Scientist: The target is chorismate lyase from Nitrospirota, with the sequence MENEWLTKEAFWEDCRRNPIDPLLRLLLTSDGTLIRHLESLFLASVKVTIQDQREILIDEEHASRIGIPAGEKGIQRKVWLSAGGGRKVFAVSIFPLSGLKPDFHQEVLLGQKPIGRIIEAQQLPTRRDRLEITRLALPQVAEALGLQPRELFWARRYRLNISDQVSGVIFEAFSPSLFSSSSFSP

The starting minibinder is NFPSFDSLSDPQQLMFLIEIIAEAKARLEKGKGLPEWDNFDGDSDAVSRRYIAWLTEEAKDVLARMAQ

Co-folded model of the target and the binder:
């Protein structure tokens, strides 16, 4: 169960047998910008804080998903998206350093802005594909949210294509607090 | 809707705990420790072992309630 990634189609079929909150289903399968969705839901700006950023060697699984050779250098960035007075999404991005346009590359290396903000500021076109959904335990994410270690998170991963020149892996885990009525109160 | 753990019956809580313990043990046997997304620095295997121990104690508590 934890490691079973479902395509969007398989996930929808599973939802027919095991219904979930329609808002959760929408957020998990949306092709739109998650930050914009959260801003609409909470009627407030989303705060983005960087948990960790480091240079990595991109492993075979991630390299295959984004269409590059394994072992290339990349940037892994872990962030919190906060709205309505609390952390709502834990997100991870992995982008190769090769193939980045100079302005985008410089902003990524500076590490001062989340990648989504860089894309927006530079008005770069994006396309999302290879969307997969899962439910998994993330004990350290749970602890950071003040939840019990047994908490299961709905999560998605996808390939983010930027200007048809570079692609990255995106992972997003959704706090259960997004799906309670109190999570949307100011 | 997605019910909370505390809202599950004792048999449902036990089954839930057994399943996630088994998944965590399988990951540890493969040398993967915590999911890569959950690695916040430190010894992933050591954190995973503590997580399994915590879940095991919780499962024992559920079993004790069911034995009443």
């Amino acid at each position: 169960m934890e490691n079973e990634w479902l395509t969007k189609e398989a996930f929808w079929e599973d939802c027919r047998r095991n219904p979930i909150d329609p808002l959760l289903r929408l957020l998990l399968t949306s092709d739109g910008t998650l930050i914009r969705h959260l801003e609409s839901l909470f009627l407030a700006s989303v705060k983005v804080t960087i948990q960790d950023q480091r240079e990595i060697l991109i492993d075979e699984e991630h390299a295959s998903r984004i269409g590059i050779p394994a072992g290339e250098k990349g940037i892994q960035r872990k962030v919190w998206l906060s709205a309505g007075g609390g952390r709502k999404v834990f997100a991870v991005s992995i982008f190769p350093l090769s193939g980045l346009k100079p302005d985008f590359h410089q902003e990524v290396l500076l590490g001062q802005k989340p990648i989504g903000r860089i894309i927006e500021a530079q008005q770069l076109p994006t396309r999302r594909d290879r969307l997969e959904i899962t439910r998994l335990a993330l004990p350290q994410v749970a602890e950071a949210l003040g939840l019990q270690p047994r908490e299961l998170f709905w999560a998605r991963r996808y390939r983010l294509n930027i200007s048809d020149q570079v692609s990255g892996v995106i992972f997003e885990a959704f706090s259960p607090s997004l799906f309670s009525s109190s999570s949307f109160s100011p | 809707n997605f019910p909370s753990f505390d809202s599950l019956s004792d048999p449902q809580q036990l089954m839930f705990l057994i399943e996630i313990i088994a998944e965590a043990k399988a990951r540890l046997e493969k040398g993967k420790g915590l999911p890569e997304w959950d690695n916040f620095d430190g010894d992933s295997d050591a954190v995973s072992r503590r997580y399994i121990a915590w879940l095991t104690e919780e499962a024992k508590d559920v079993l004790a309630r069911m034995a009443q």

All structures here are modelled, so every effect on binding is a prediction, not a measurement.

The first mutant changes binder Leu34 to Glu. This loop leucine rests on the target's Pro139 and Gln140. What happens?

Colleague: Predicted binding hardly moves, so the starting design remains the template. Glutamate keeps Pro139 and lets go of Gln140, a contact that appears dispensable from this position.

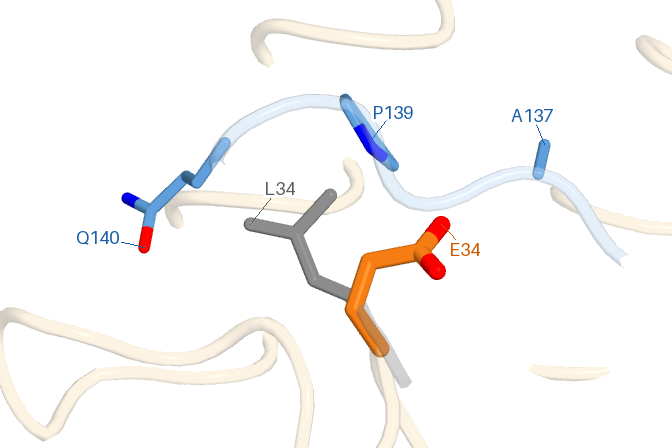
Leu34 to Glu near target Ala137, Pro139 and Gln140, with the old side chain gray, the new one orange and target residues blue. Dashes in these pictures mark polar contacts in a single prediction; the text goes by what most predictions agree on, which may be fewer bonds.

Scientist: What about Tyr51 to Asp, in the second helix? The tyrosine lies against target Pro139 and Pro149 and hydrogen-bonds to the latter's backbone.

Colleague: That brings a large predicted loss, and we keep tyrosine. No reliable bound arrangement emerges. A short, charged side chain is probably a poor cover for nonpolar proline rings.

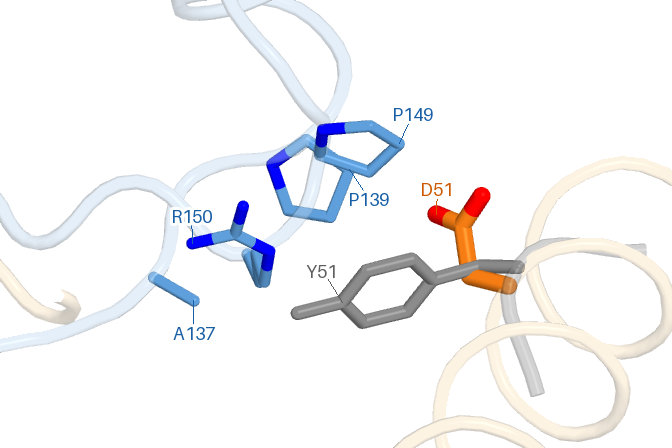
Tyr51 to Asp near target Pro139 and Pro149.

Scientist: And Glu19 to Asp? This residue in the binder's first helix has no lasting contact with the target.

Colleague: The calculation is indifferent, and the template stands. Aspartate keeps the charge and likewise finds no steady partner.

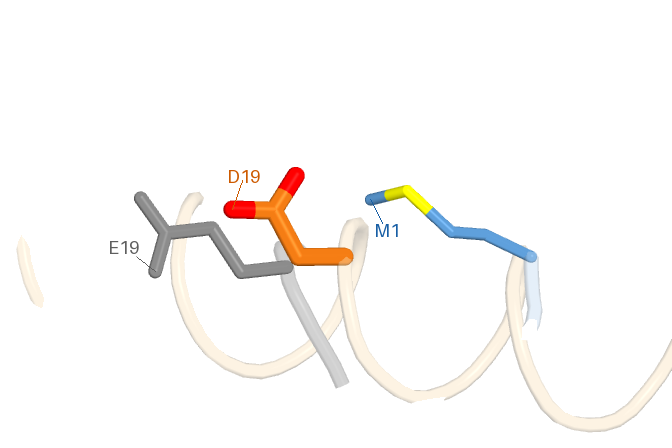
Glu19 to Asp, shown with target Met1.

Scientist: Next is Phe2 to Tyr, in the binder's opening loop, where the ring leans on target Arg135.

Colleague: This is a predicted gain, and the mutant becomes the template. Tyrosine retains Arg135, hydrogen-bonds to target Asp14 and also meets the target's Asn18, Ile20 and Trp154. The added hydroxyl plausibly anchors the ring where it can cover more surface.

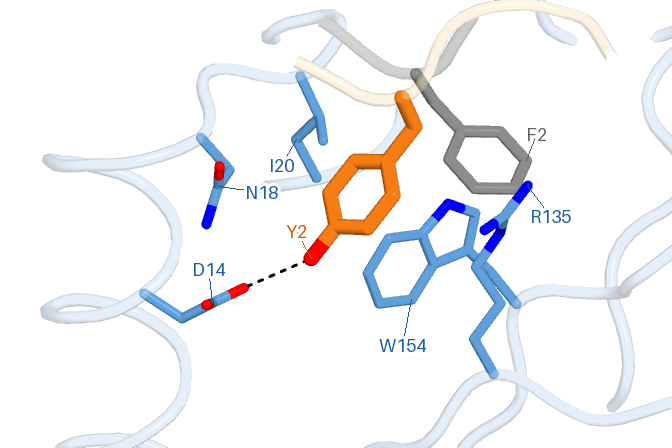
Phe2 to Tyr among target Asp14, Asn18, Ile20, Arg135 and Trp154, with the old binder laid onto the new pose.

Scientist: How about Phe40 to Leu? From the loop between the helices, it touches target Gln51, Trp80, Phe90, Gln140 and Val141.

Colleague: The calculation disfavors it, so phenylalanine stays. Leucine keeps Gln51, Phe90 and Gln140, adding a hydrogen bond from its own backbone to Gln140, but misses Trp80 and Val141. It likely fills this partly aromatic site less well.

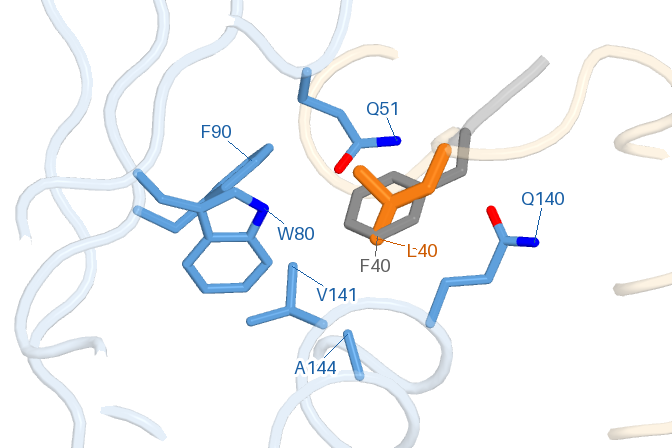
Phe40 to Leu beside target Gln51, Trp80, Phe90, Gln140 and Val141.

Scientist: In the same loop, Asp38 to Ala? The aspartate sits against target Leu138, Pro139 and Gln140, and hydrogen-bonds to the backbone of Gln140 and Val141.

Colleague: A predicted loss, and it is dropped. Alanine touches only Leu138, and binder Glu36 also separates from target His62. A methyl group cannot accept hydrogen bonds from backbone amides, so the loop probably loses an anchor.

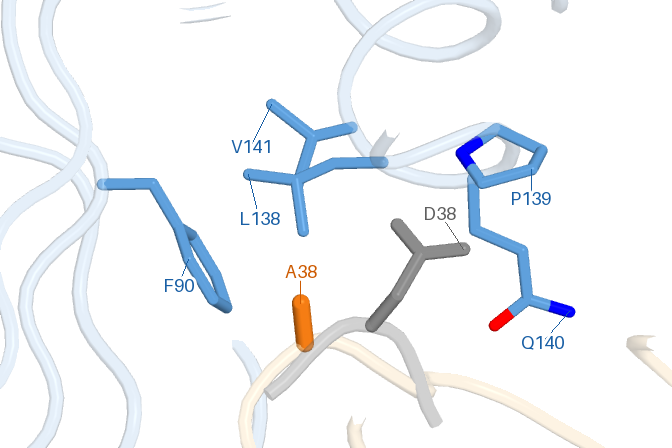
Asp38 to Ala near target Leu138, Pro139, Gln140 and Val141.

Scientist: What of Tyr51 to Phe? In the current template, the tyrosine simply packs against target Pro139 and Pro149.

Colleague: The prediction is level, so tyrosine carries on. Phenylalanine covers the same prolines and reaches target Ala137. This suggests that the ring matters here and the hydroxyl is optional.

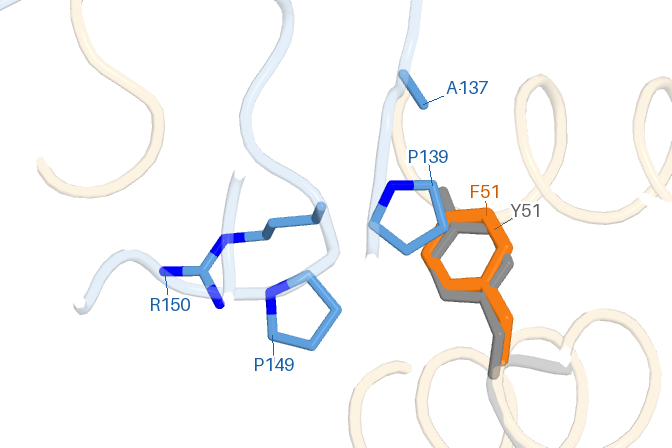
Tyr51 to Phe near target Ala137, Pro139 and Pro149.

Scientist: A helical turn further on, Trp54 to Ser? The tryptophan spans target Gln148, Pro149 and Arg150.

Colleague: That replacement is disfavored by the calculation and set aside. Serine only grazes Pro149. It is presumably too small to stand in for a broad ring lying across that target loop.

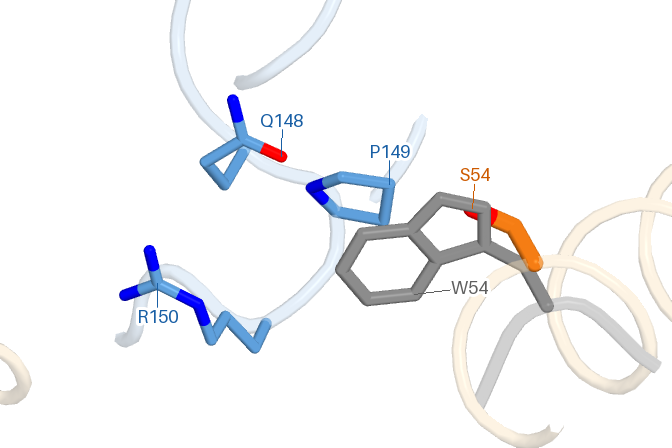
Trp54 to Ser beside target Gln148, Pro149 and Arg150.

Scientist: And Glu23 to Lys, in the first helix? The glutamate touches target Met1.

Colleague: No real change is predicted, and we keep the template. Lysine contacts Met1 and also target Glu2, though without a salt bridge. The sign of the charge seems to matter little here.

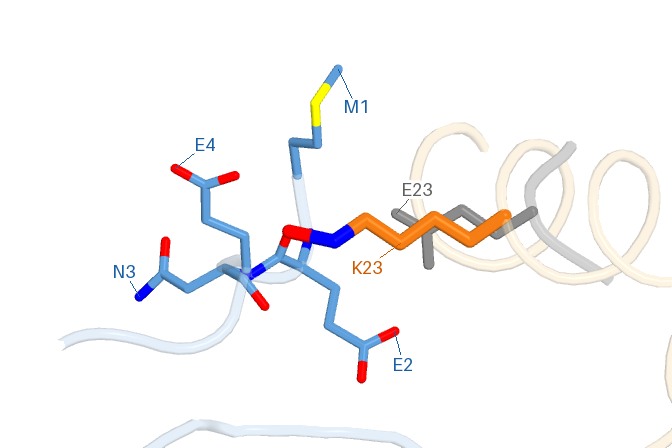
Glu23 to Lys near target Met1 and Glu2.

Scientist: What does Asp38 to Ser do? The aspartate is the one hydrogen-bonded to the target backbone at Gln140 and Val141.

Colleague: It gives a predicted loss, so aspartate remains. Like alanine, serine meets only Leu138, and binder Glu36 loses target His62. Being polar is apparently insufficient without the carboxylate's reach and charge.

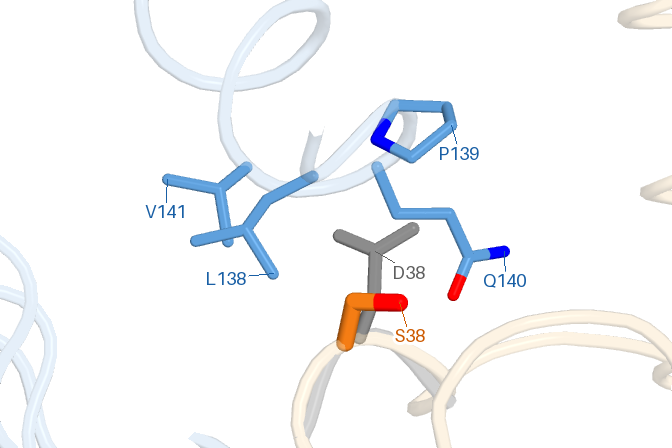
Asp38 to Ser near target Leu138, Pro139, Gln140 and Val141.

Scientist: Then Lys32 to Met? This loop lysine just brushes target Glu2.

Colleague: It comes out neutral in the calculation and is not adopted. Methionine has no stable contact, and the lysine probably had little to give up.

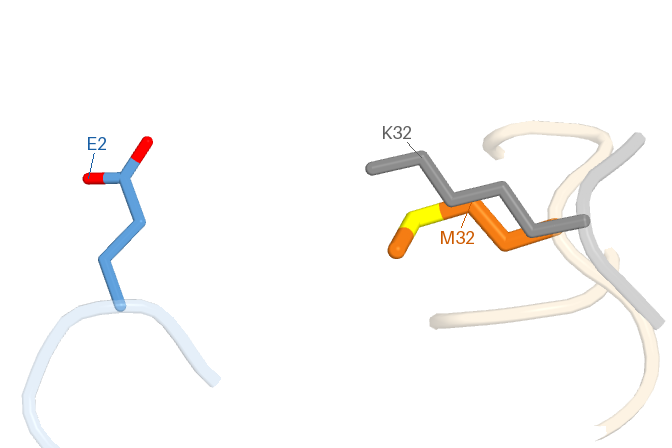
Lys32 to Met, shown with target Glu2.

Scientist: Consider the binder's Ile20 to Leu, in the first helix. The isoleucine scarcely reaches target Arg150.

Colleague: The calculation favors it, making this the new template, with Tyr2 carried along. Leucine packs against Arg150, while binder Glu58 gives up its packing there but keeps its salt bridge. Branching further from the backbone may help leucine reach the arginine, and it generally suits helices better too.

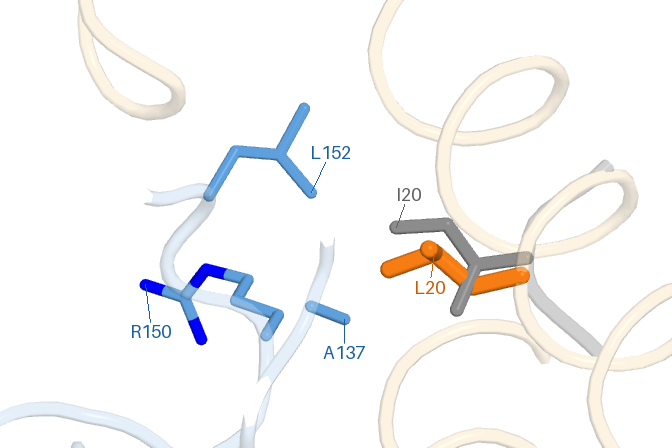
Binder Ile20 to Leu near target Ala137, Arg150 and Leu152.

Scientist: What about Phe40 to Leu on this template? The ring still meets target Gln51, Trp80, Phe90, Gln140 and Val141.

Colleague: Again there is a predicted loss, and phenylalanine is retained. Leucine holds Val141 this time but still misses Trp80. That contact alone may not explain it, since it also vanishes in the neutral Lys32 mutant. The ring's overall fit is the likelier reason.

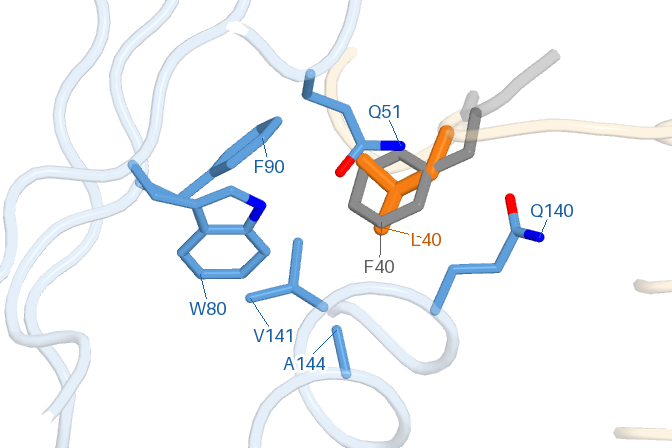
Phe40 to Leu beside target Trp80, Phe90, Gln140 and Val141.

Scientist: And Tyr51 to Ile, where the ring covers target Pro139 and Pro149?

Colleague: The calculation strongly disfavors it, so tyrosine stays. Isoleucine touches the same prolines, so its contacts don't explain the drop. Taken with the aspartate and phenylalanine mutants, it suggests a need for a flat aromatic ring, beyond mere hydrophobicity.

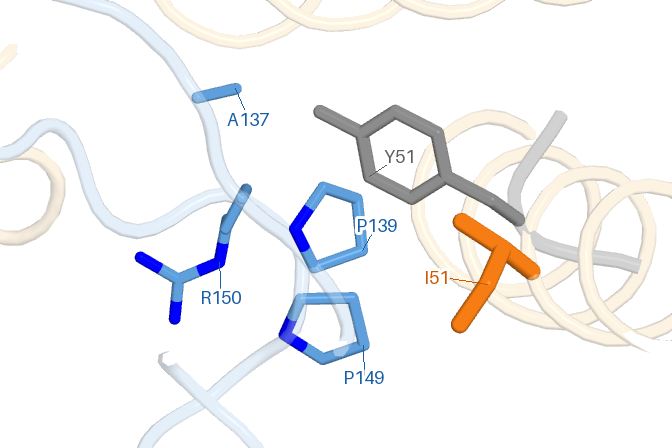
Tyr51 to Ile near target Pro139 and Pro149.

Scientist: How does Asp38 to Leu fare? It replaces the carboxylate bound to the backbone of target Gln140 and Val141.

Colleague: The result is a predicted loss, leaving the template unchanged. Leucine meets target Leu138 and Phe171, but those hydrogen bonds disappear, and binder Glu36 again leaves target His62. Extra nonpolar contact seems unable to make up for the polar anchor.

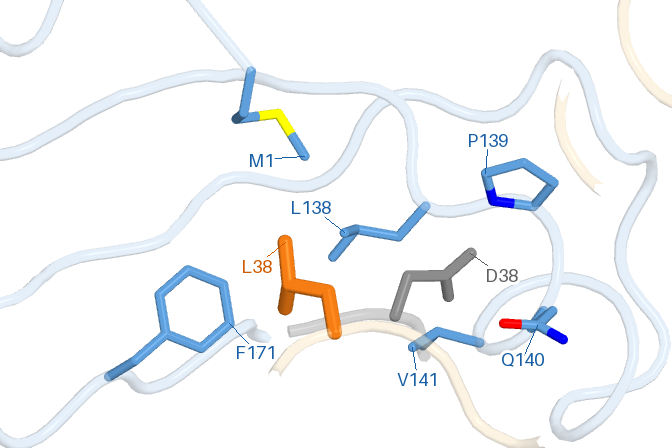
Asp38 to Leu near target Leu138, Gln140, Val141 and Phe171.

Scientist: What about Phe5 to Leu, in the opening loop? The phenylalanine lies against target Arg150.

Colleague: It is disfavored by the calculation and not kept. Leucine still touches Arg150, so the contacts offer no explanation. An aromatic face may simply pair better with arginine's flat, charged group.

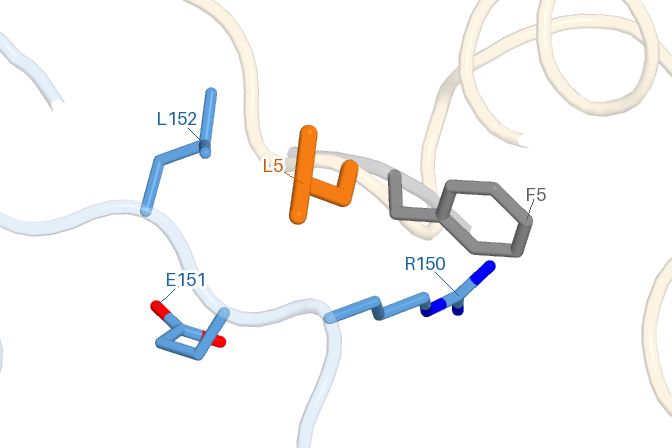
Phe5 to Leu near target Arg150, Glu151 and Leu152.

Scientist: Which design is best overall?

Colleague: The one combining Phe2 to Tyr with Ile20 to Leu. It shows a large predicted gain over the start, with a confidently modelled interface. Its sequence is NYPSFDSLSDPQQLMFLIELIAEAKARLEKGKGLPEWDNFDGDSDAVSRRYIAWLTEEAKDVLARMAQ

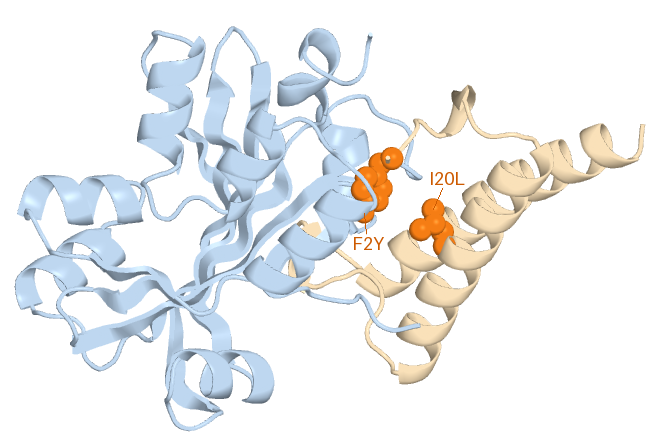
The final complex, with the target pale blue, the binder pale orange and side chains that differ from the start as orange spheres.

Scientist: So what does this target want from a binder?

Colleague: The predictions favor aromatic rings at several sites: binder Phe40 by target Trp80 and Phe90, tyrosine or phenylalanine at binder position 51 over target Pro139 and Pro149, and binder Trp54 along target Gln148 to Arg150. Target Arg150 suits the binder's Phe5 and Leu20, alongside salt bridges from binder Asp6 and Glu58, which were not varied.

They also favor well-placed polar groups: the hydroxyl of binder Tyr2 for target Asp14, and the carboxylate of binder Asp38 for the target backbone at Gln140 and Val141. Binder positions 19, 23, 32 and 34 tolerate the replacements tried. The calculations advise against trading the rings for small or aliphatic side chains, removing the Asp38 carboxylate and, above all, putting aspartate or isoleucine at position 51.